A serine at the start of a helix marks this site on a carrier domain-containing protein from Pectobacteriaceae, with hydrophobic and charged side chains nearby. We approach it with an 84-residue minibinder. Every structure and binding effect here is computed, and none is measured.

The target sequence: MADIINDLITIITSELESLGLDEHRINLVLSGRELYGFSGILDSVKLVELIAGLNDRIEKITGKNIDLFERMDNEFFGNFSNINALSHYLAESIQHAPL

The starting binder: KKPTQVHNKIKEFRKVYDANGGDFRKAAIIMIDRLKAETIEEAGASDATIAAIERWKEQAKTANENEMIILLLKALKLHVKQTS

Backbone model:
Amino acid sequence: MADIINDLITIITSELESLGLDEHRINLVLSGRELYGFSGILDSVKLVELIAGLNDRIEKITGKNIDLFERMDNEFFGNFSNINALSHYLAESIQHAPL
Amino acid sequence: KKPTQVHNKIKEFRKVYDANGGDFRKAAIIMIDRLKAETIEEAGASDATIAAIERWKEQAKTANENEMIILLLKALKLHVKQTS
């Protein structure tokens, strides 16, 4: 579990870098800066880009077909409040995904 | 190596967003409609699939921003699944 979480944090930060976040902003995220929300570092367009990119990267890495937006409710966006919340959400999604 | 279909659609959506003055709703509706047309053309689509995307497009006209994000991503995921 801990190894999976660390791998997912690396995947998330790599995707954020590809979206244009510099090293300073990545360090803020790693320190707990809100990803998406009132004080979040991401706007809605970058959030869309992040979600779609993570879905693709994780399927390529794991071979599992995950669906990050299967449940459509207010709690869905809470998974993007910070990098730790997101990494745990992704880990759970991978654990329950079919091959 | 090669950009994925998802990656290419993300680039396309960003272009649509920028071309429409940063109007997320307008861009989302345009993109959902485009994804529908491309799914039909590239993979064929069942009546159920077409109806689902049409419903998401219609919902996007009045949805709040978080709901619009979800609707756009549902259309994107379906397109990628049908054409991959």

Each mutant is compared with the parent sequence, meaning the best design so far. Substitutions are always in the binder.

Q: Ile10, in helix 1, rests against the target's Glu49 and Ala52. Would you expect Ile10 to Met to help this binder engage the target?

A: No, predicted engagement seems unaffected. Methionine keeps Ala52 and trades Glu49 for the target's Val48, apparently an even exchange. We keep isoleucine.

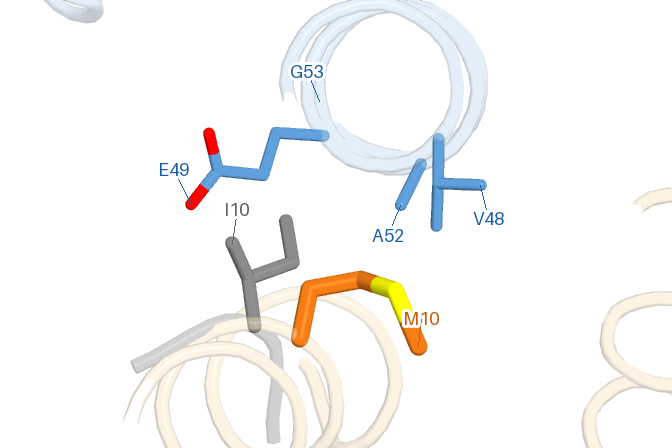
Ile10 to Met, with the old side chain gray, the new one orange, and target residues Val48, Glu49, Ala52 and Gly53 blue. Throughout, dashed lines are the polar contacts of just the one model drawn; the description keeps to bonds found in a majority of the models.

Q: Phe13, a turn further along, leans on the target's Val48. Is the Phe13 to Ile mutant a weaker or stronger partner?

A: Apparently neither, as modelled. Isoleucine only grazes the target's Val45 and Val48, which suggests the ring contributes little. Phenylalanine stays.

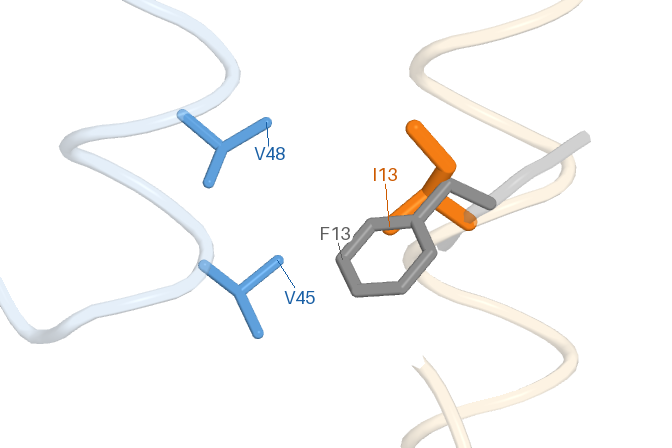
Phe13 to Ile beside target Val45 and Val48.

Q: Lys77, in helix 4, lies against the target's Phe69. Is Lys77 to Leu harmful or helpful to the complex?

A: Neither; the prediction is roughly neutral. Leucine still meets Phe69, probably standing in for the hydrocarbon stem of lysine. The parent sequence is unchanged.

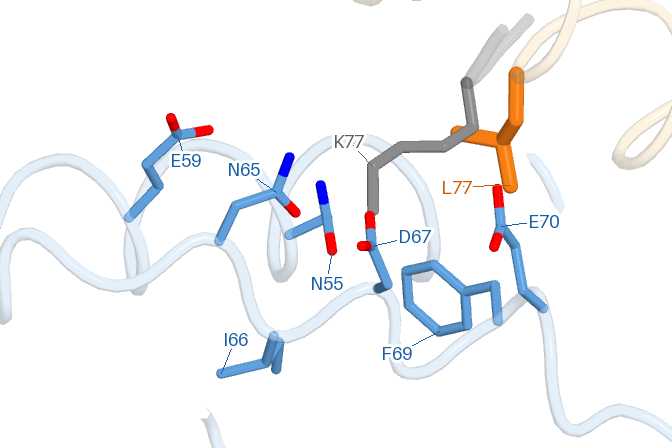
Lys77 to Leu among target residues including Asp67, Phe69 and Glu70.

Q: Thr4, early in helix 1, touches the target's Asp56. Would Thr4 to Arg be a step backward?

A: No, it is a large predicted step forward. Arginine adds a salt bridge to Asp56 and also reaches the target's Lys60. Pairing with the acid plausibly outweighs repulsion from that lysine. Elsewhere, binder Phe13 gains target Val45, and binder Leu73 gains target Phe76. This mutant becomes the parent sequence.

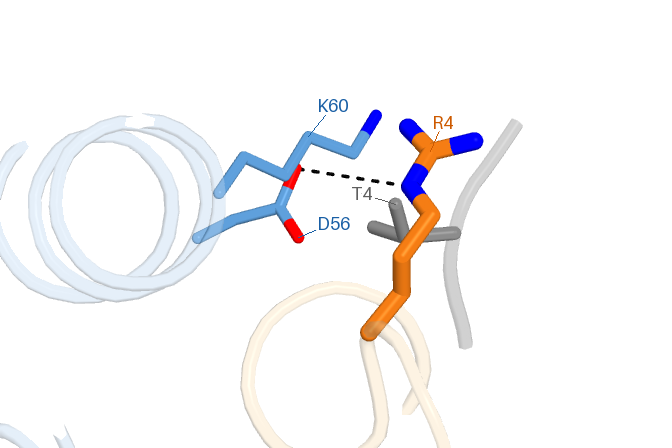
Thr4 to Arg with target Asp56 and Lys60.

Q: In this parent sequence, Lys77 touches the target's Phe69, forms a salt bridge with its Asp67 and hydrogen-bonds to the backbone of its Glu70. What does Lys77 to Val do to the interaction?

A: Nothing notable; the modelled interaction holds. Valine gives up both polar links but sits against Phe69 and Glu70, so those links seem dispensable. We keep lysine.

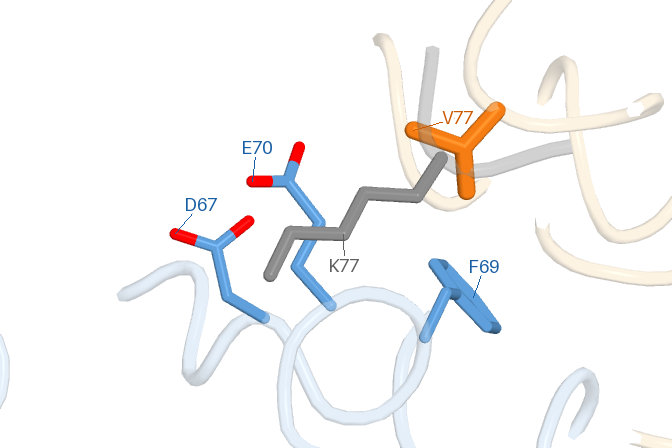
Lys77 to Val near target Asp67, Phe69 and Glu70.

Q: Take the same lysine, with the same three partners. Would you expect Lys77 to Tyr to help engagement?

A: No, it is expected to hinder engagement greatly. Tyrosine retains only the target's Phe69, while binder Ile70 and Leu73 lose target Phe76. Valine also lacks the polar links, so the likelier trouble is a bulky, rigid ring unsettling helix 4.

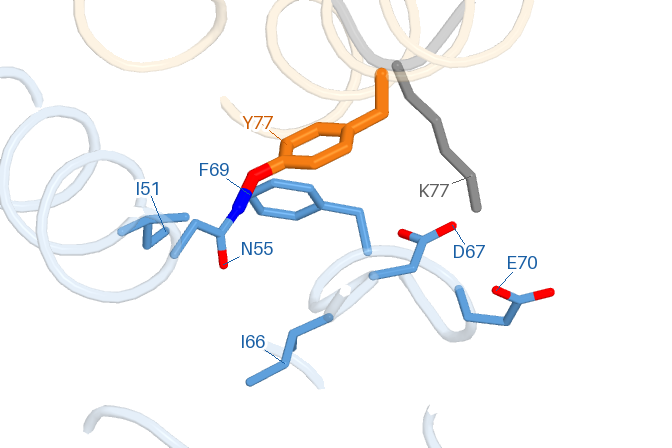
Lys77 to Tyr amid target residues including Ile51, Asp67 and Phe69.

Q: Lys36, in helix 2, makes no lasting contact with the target. Is the Lys36 to Met mutant a weaker or stronger partner?

A: Much weaker, the prediction says. Methionine makes no lasting contact either. Binder Arg4 loses its salt bridge to target Asp56, but the contacts do not explain how this remote substitution acts.

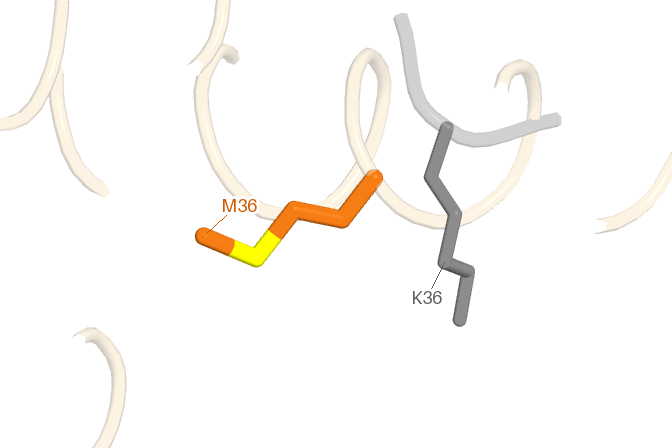
Lys36 to Met, with no target residue near enough to draw.

Q: Phe24, also in helix 2, covers the target's Ser44, our opening serine, and its neighbor Val45. Is Phe24 to Trp harmful or helpful to the complex?

A: Very harmful, as computed. Tryptophan keeps both contacts, adds target Val48 and hydrogen-bonds to Ser44, while binder Glu65 loses its own bond to that serine. The larger ring may crowd out a better arrangement, so added contacts need not mean improvement.

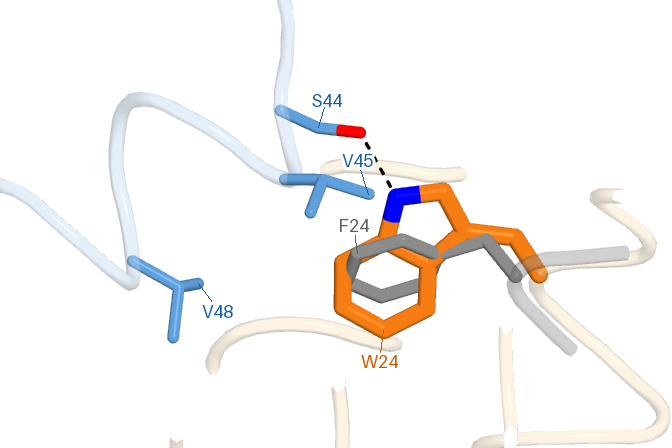
Phe24 to Trp with target Ser44, Val45 and Val48.

Q: Glu65, in helix 4, touches and hydrogen-bonds to the target's Ser44. Would Glu65 to Asp be a step backward?

A: No, the prediction is more like standing still. Aspartate preserves both interactions, suggesting that either acid can present a carboxylate to the serine's hydroxyl. Glutamate stays.

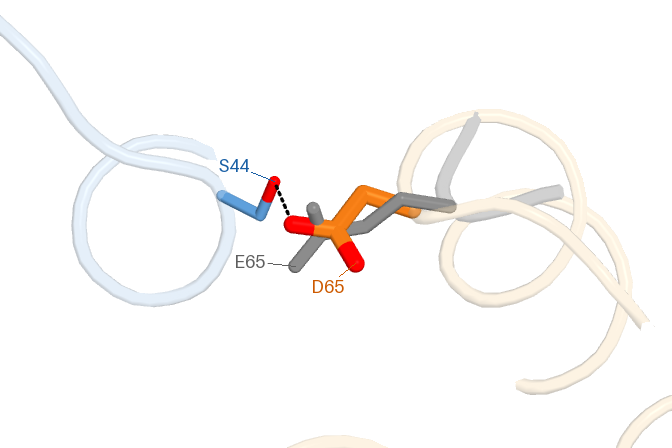
Glu65 to Asp beside target Ser44.

Q: Arg14, in helix 1, forms a salt bridge with the target's Glu49, close to the positive charge of its Lys46. What does Arg14 to Gln do to the interaction?

A: It loosens the predicted interaction sharply. Glutamine hydrogen-bonds to Lys46 but lets go of Glu49. A neutral hydrogen bond and relief from repulsion seem poor compensation for the lost charge pair.

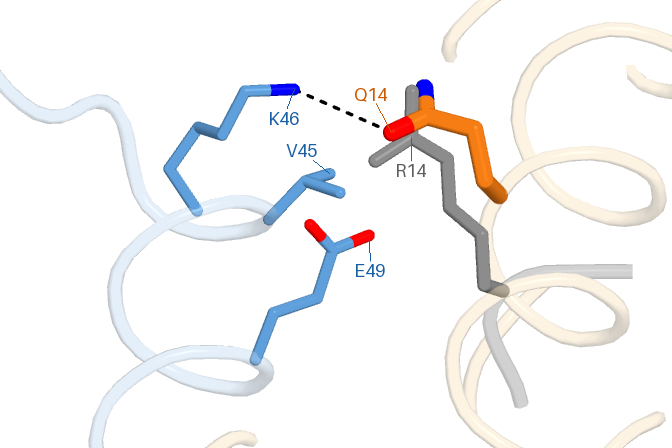
Arg14 to Gln near target Val45, Lys46 and Glu49.

Q: Asn66, in helix 4, sits against the target's Tyr36 and Phe77 and hydrogen-bonds to the tyrosine. Would you expect Asn66 to Leu to help engagement?

A: No, modelled engagement suffers badly. Leucine touches both rings, but its side chain cannot hydrogen-bond. That is the likely cost, although some packing elsewhere also disappears.

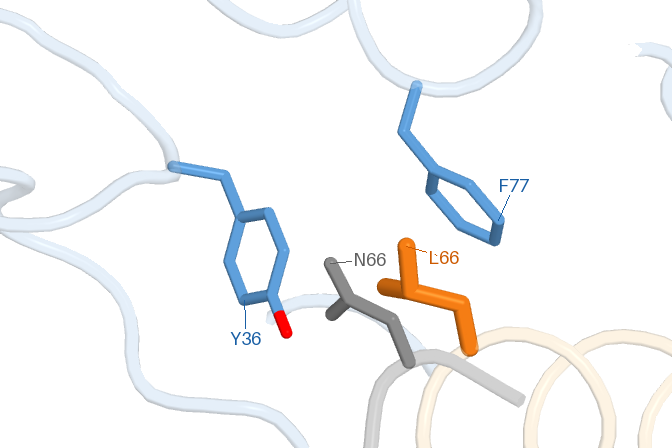
Asn66 to Leu with target Tyr36 and Phe77.

Q: Return to Lys77 and its target partners Asp67, Phe69 and Glu70. Is the Lys77 to Ser mutant a weaker or stronger partner?

A: Weaker, it appears from the model. Serine hydrogen-bonds to Asp67 and touches Phe69, while binder Arg4 loses its bridge to target Asp56. Taken with leucine, valine and tyrosine, this suggests the position prefers an aliphatic surface to a small polar group or an aromatic ring.

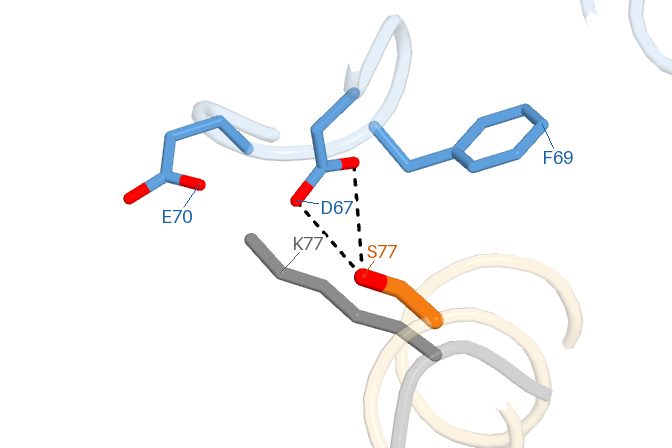
Lys77 to Ser beside target Asp67, Phe69 and Glu70.

Q: Ile69, in helix 4, nestles among the target's Ser44, Val48 and Phe77. Is Ile69 to Ala harmful or helpful to the complex?

A: Harmful, by a large predicted margin. Alanine scarcely reaches Val48 and Phe77. Its lone methyl group probably leaves a hydrophobic hollow unfilled.

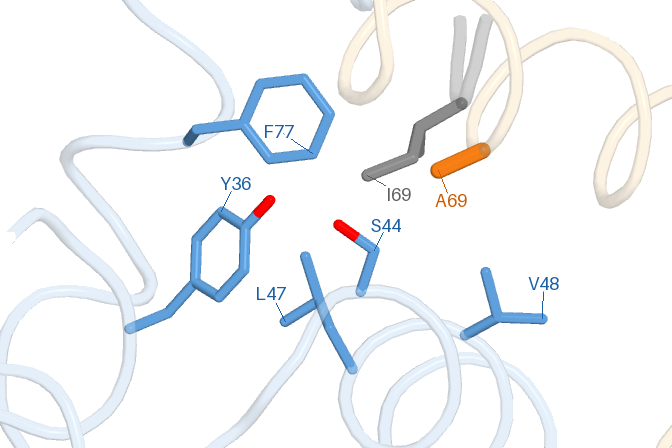
Ile69 to Ala among target residues including Ser44, Val48 and Phe77.

Q: Arg4 pairs with the target's Asp56 and touches its Lys60. Would Arg4 to Met be a step backward?

A: Yes, predicted binding worsens. Methionine, like the original threonine, touches Asp56 without a salt bridge, and binder His7 loses contact with that aspartate. Length alone seems unable to replace the positive charge, and arginine stays.

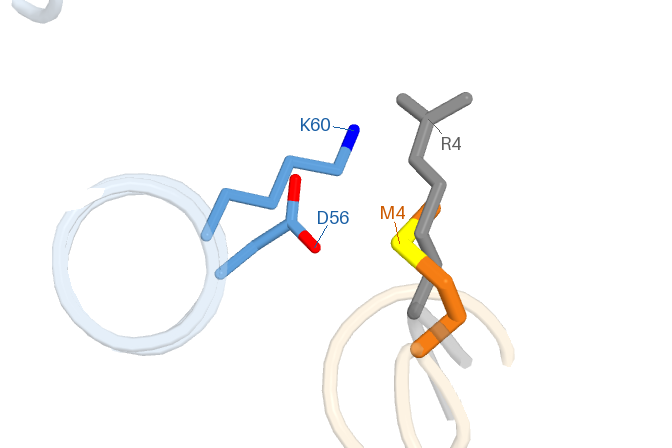
Arg4 to Met with target Asp56 and Lys60.

Q: Consider Phe24 again, lying over the target's Ser44 and Val45. What does Phe24 to Leu do to the interaction?

A: Nothing notable; the computed interaction holds. Leucine only brushes those two residues, so the position seems to tolerate shrinking better than enlargement. We keep phenylalanine.

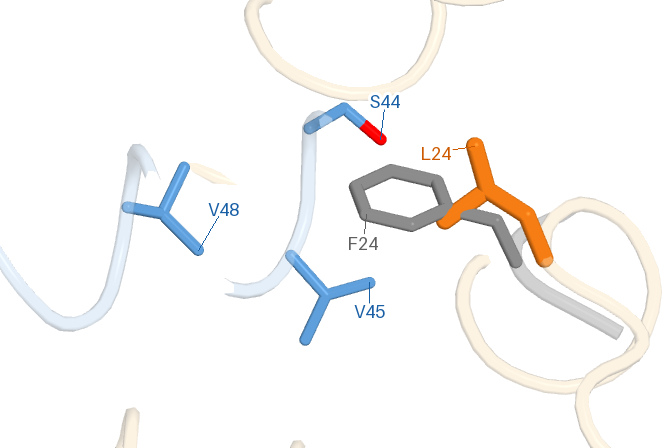
Phe24 to Leu near target Ser44, Val45 and Val48.

Q: Leu73, in helix 4, contacts the target's Phe69, Met72 and Phe76. Would you expect Leu73 to Phe to help engagement?

A: Yes, it is predicted to help. Phenylalanine keeps Phe69 and Met72, gives up Phe76, and reaches the target's Val48, Ile51 and Ala52. The broader ring probably fills this hydrophobic patch more completely. We carry the substitution forward.

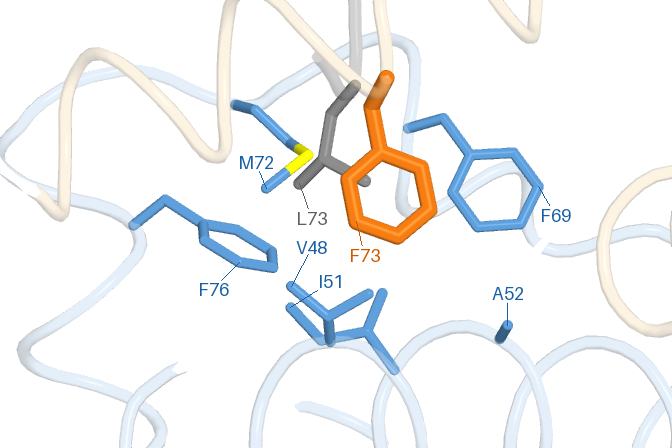
Leu73 to Phe with target Val48, Ile51, Ala52, Phe69, Met72 and Phe76.

The best design overall combines Thr4 to Arg with Leu73 to Phe. It ranks far above the start, and its interface is predicted with confidence.

Its sequence: KKPRQVHNKIKEFRKVYDANGGDFRKAAIIMIDRLKAETIEEAGASDATIAAIERWKEQAKTANENEMIILLFKALKLHVKQTS

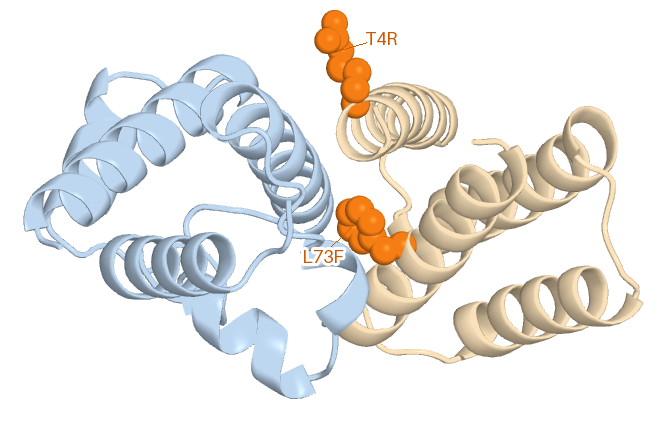
The final complex, with the target pale blue, the binder pale orange, and the substituted side chains Arg4 and Phe73 as orange spheres.

So what does this target want? The predictions favor substantial hydrophobic side chains on binder helix 4: isoleucine at 69 against target Val48 and Phe77, and phenylalanine at 73 reaching from target Val48 to Met72. On helix 1, they favor arginines at 4 and 14, facing target Asp56 and Glu49, although in the final model Arg4 touches its aspartate without a salt bridge. They also favor hydrogen-bonding partners, with asparagine at binder position 66 for target Tyr36 and either acid at 65 for target Ser44.

Binder positions 10, 13, 24 and 77 accept some aliphatic replacements with little predicted change. The predictions argue against tryptophan at 24, tyrosine or serine at 77, alanine at 69, leucine at 66, and neutralizing either arginine. They also favor keeping binder Lys36, even though it lies outside the interface.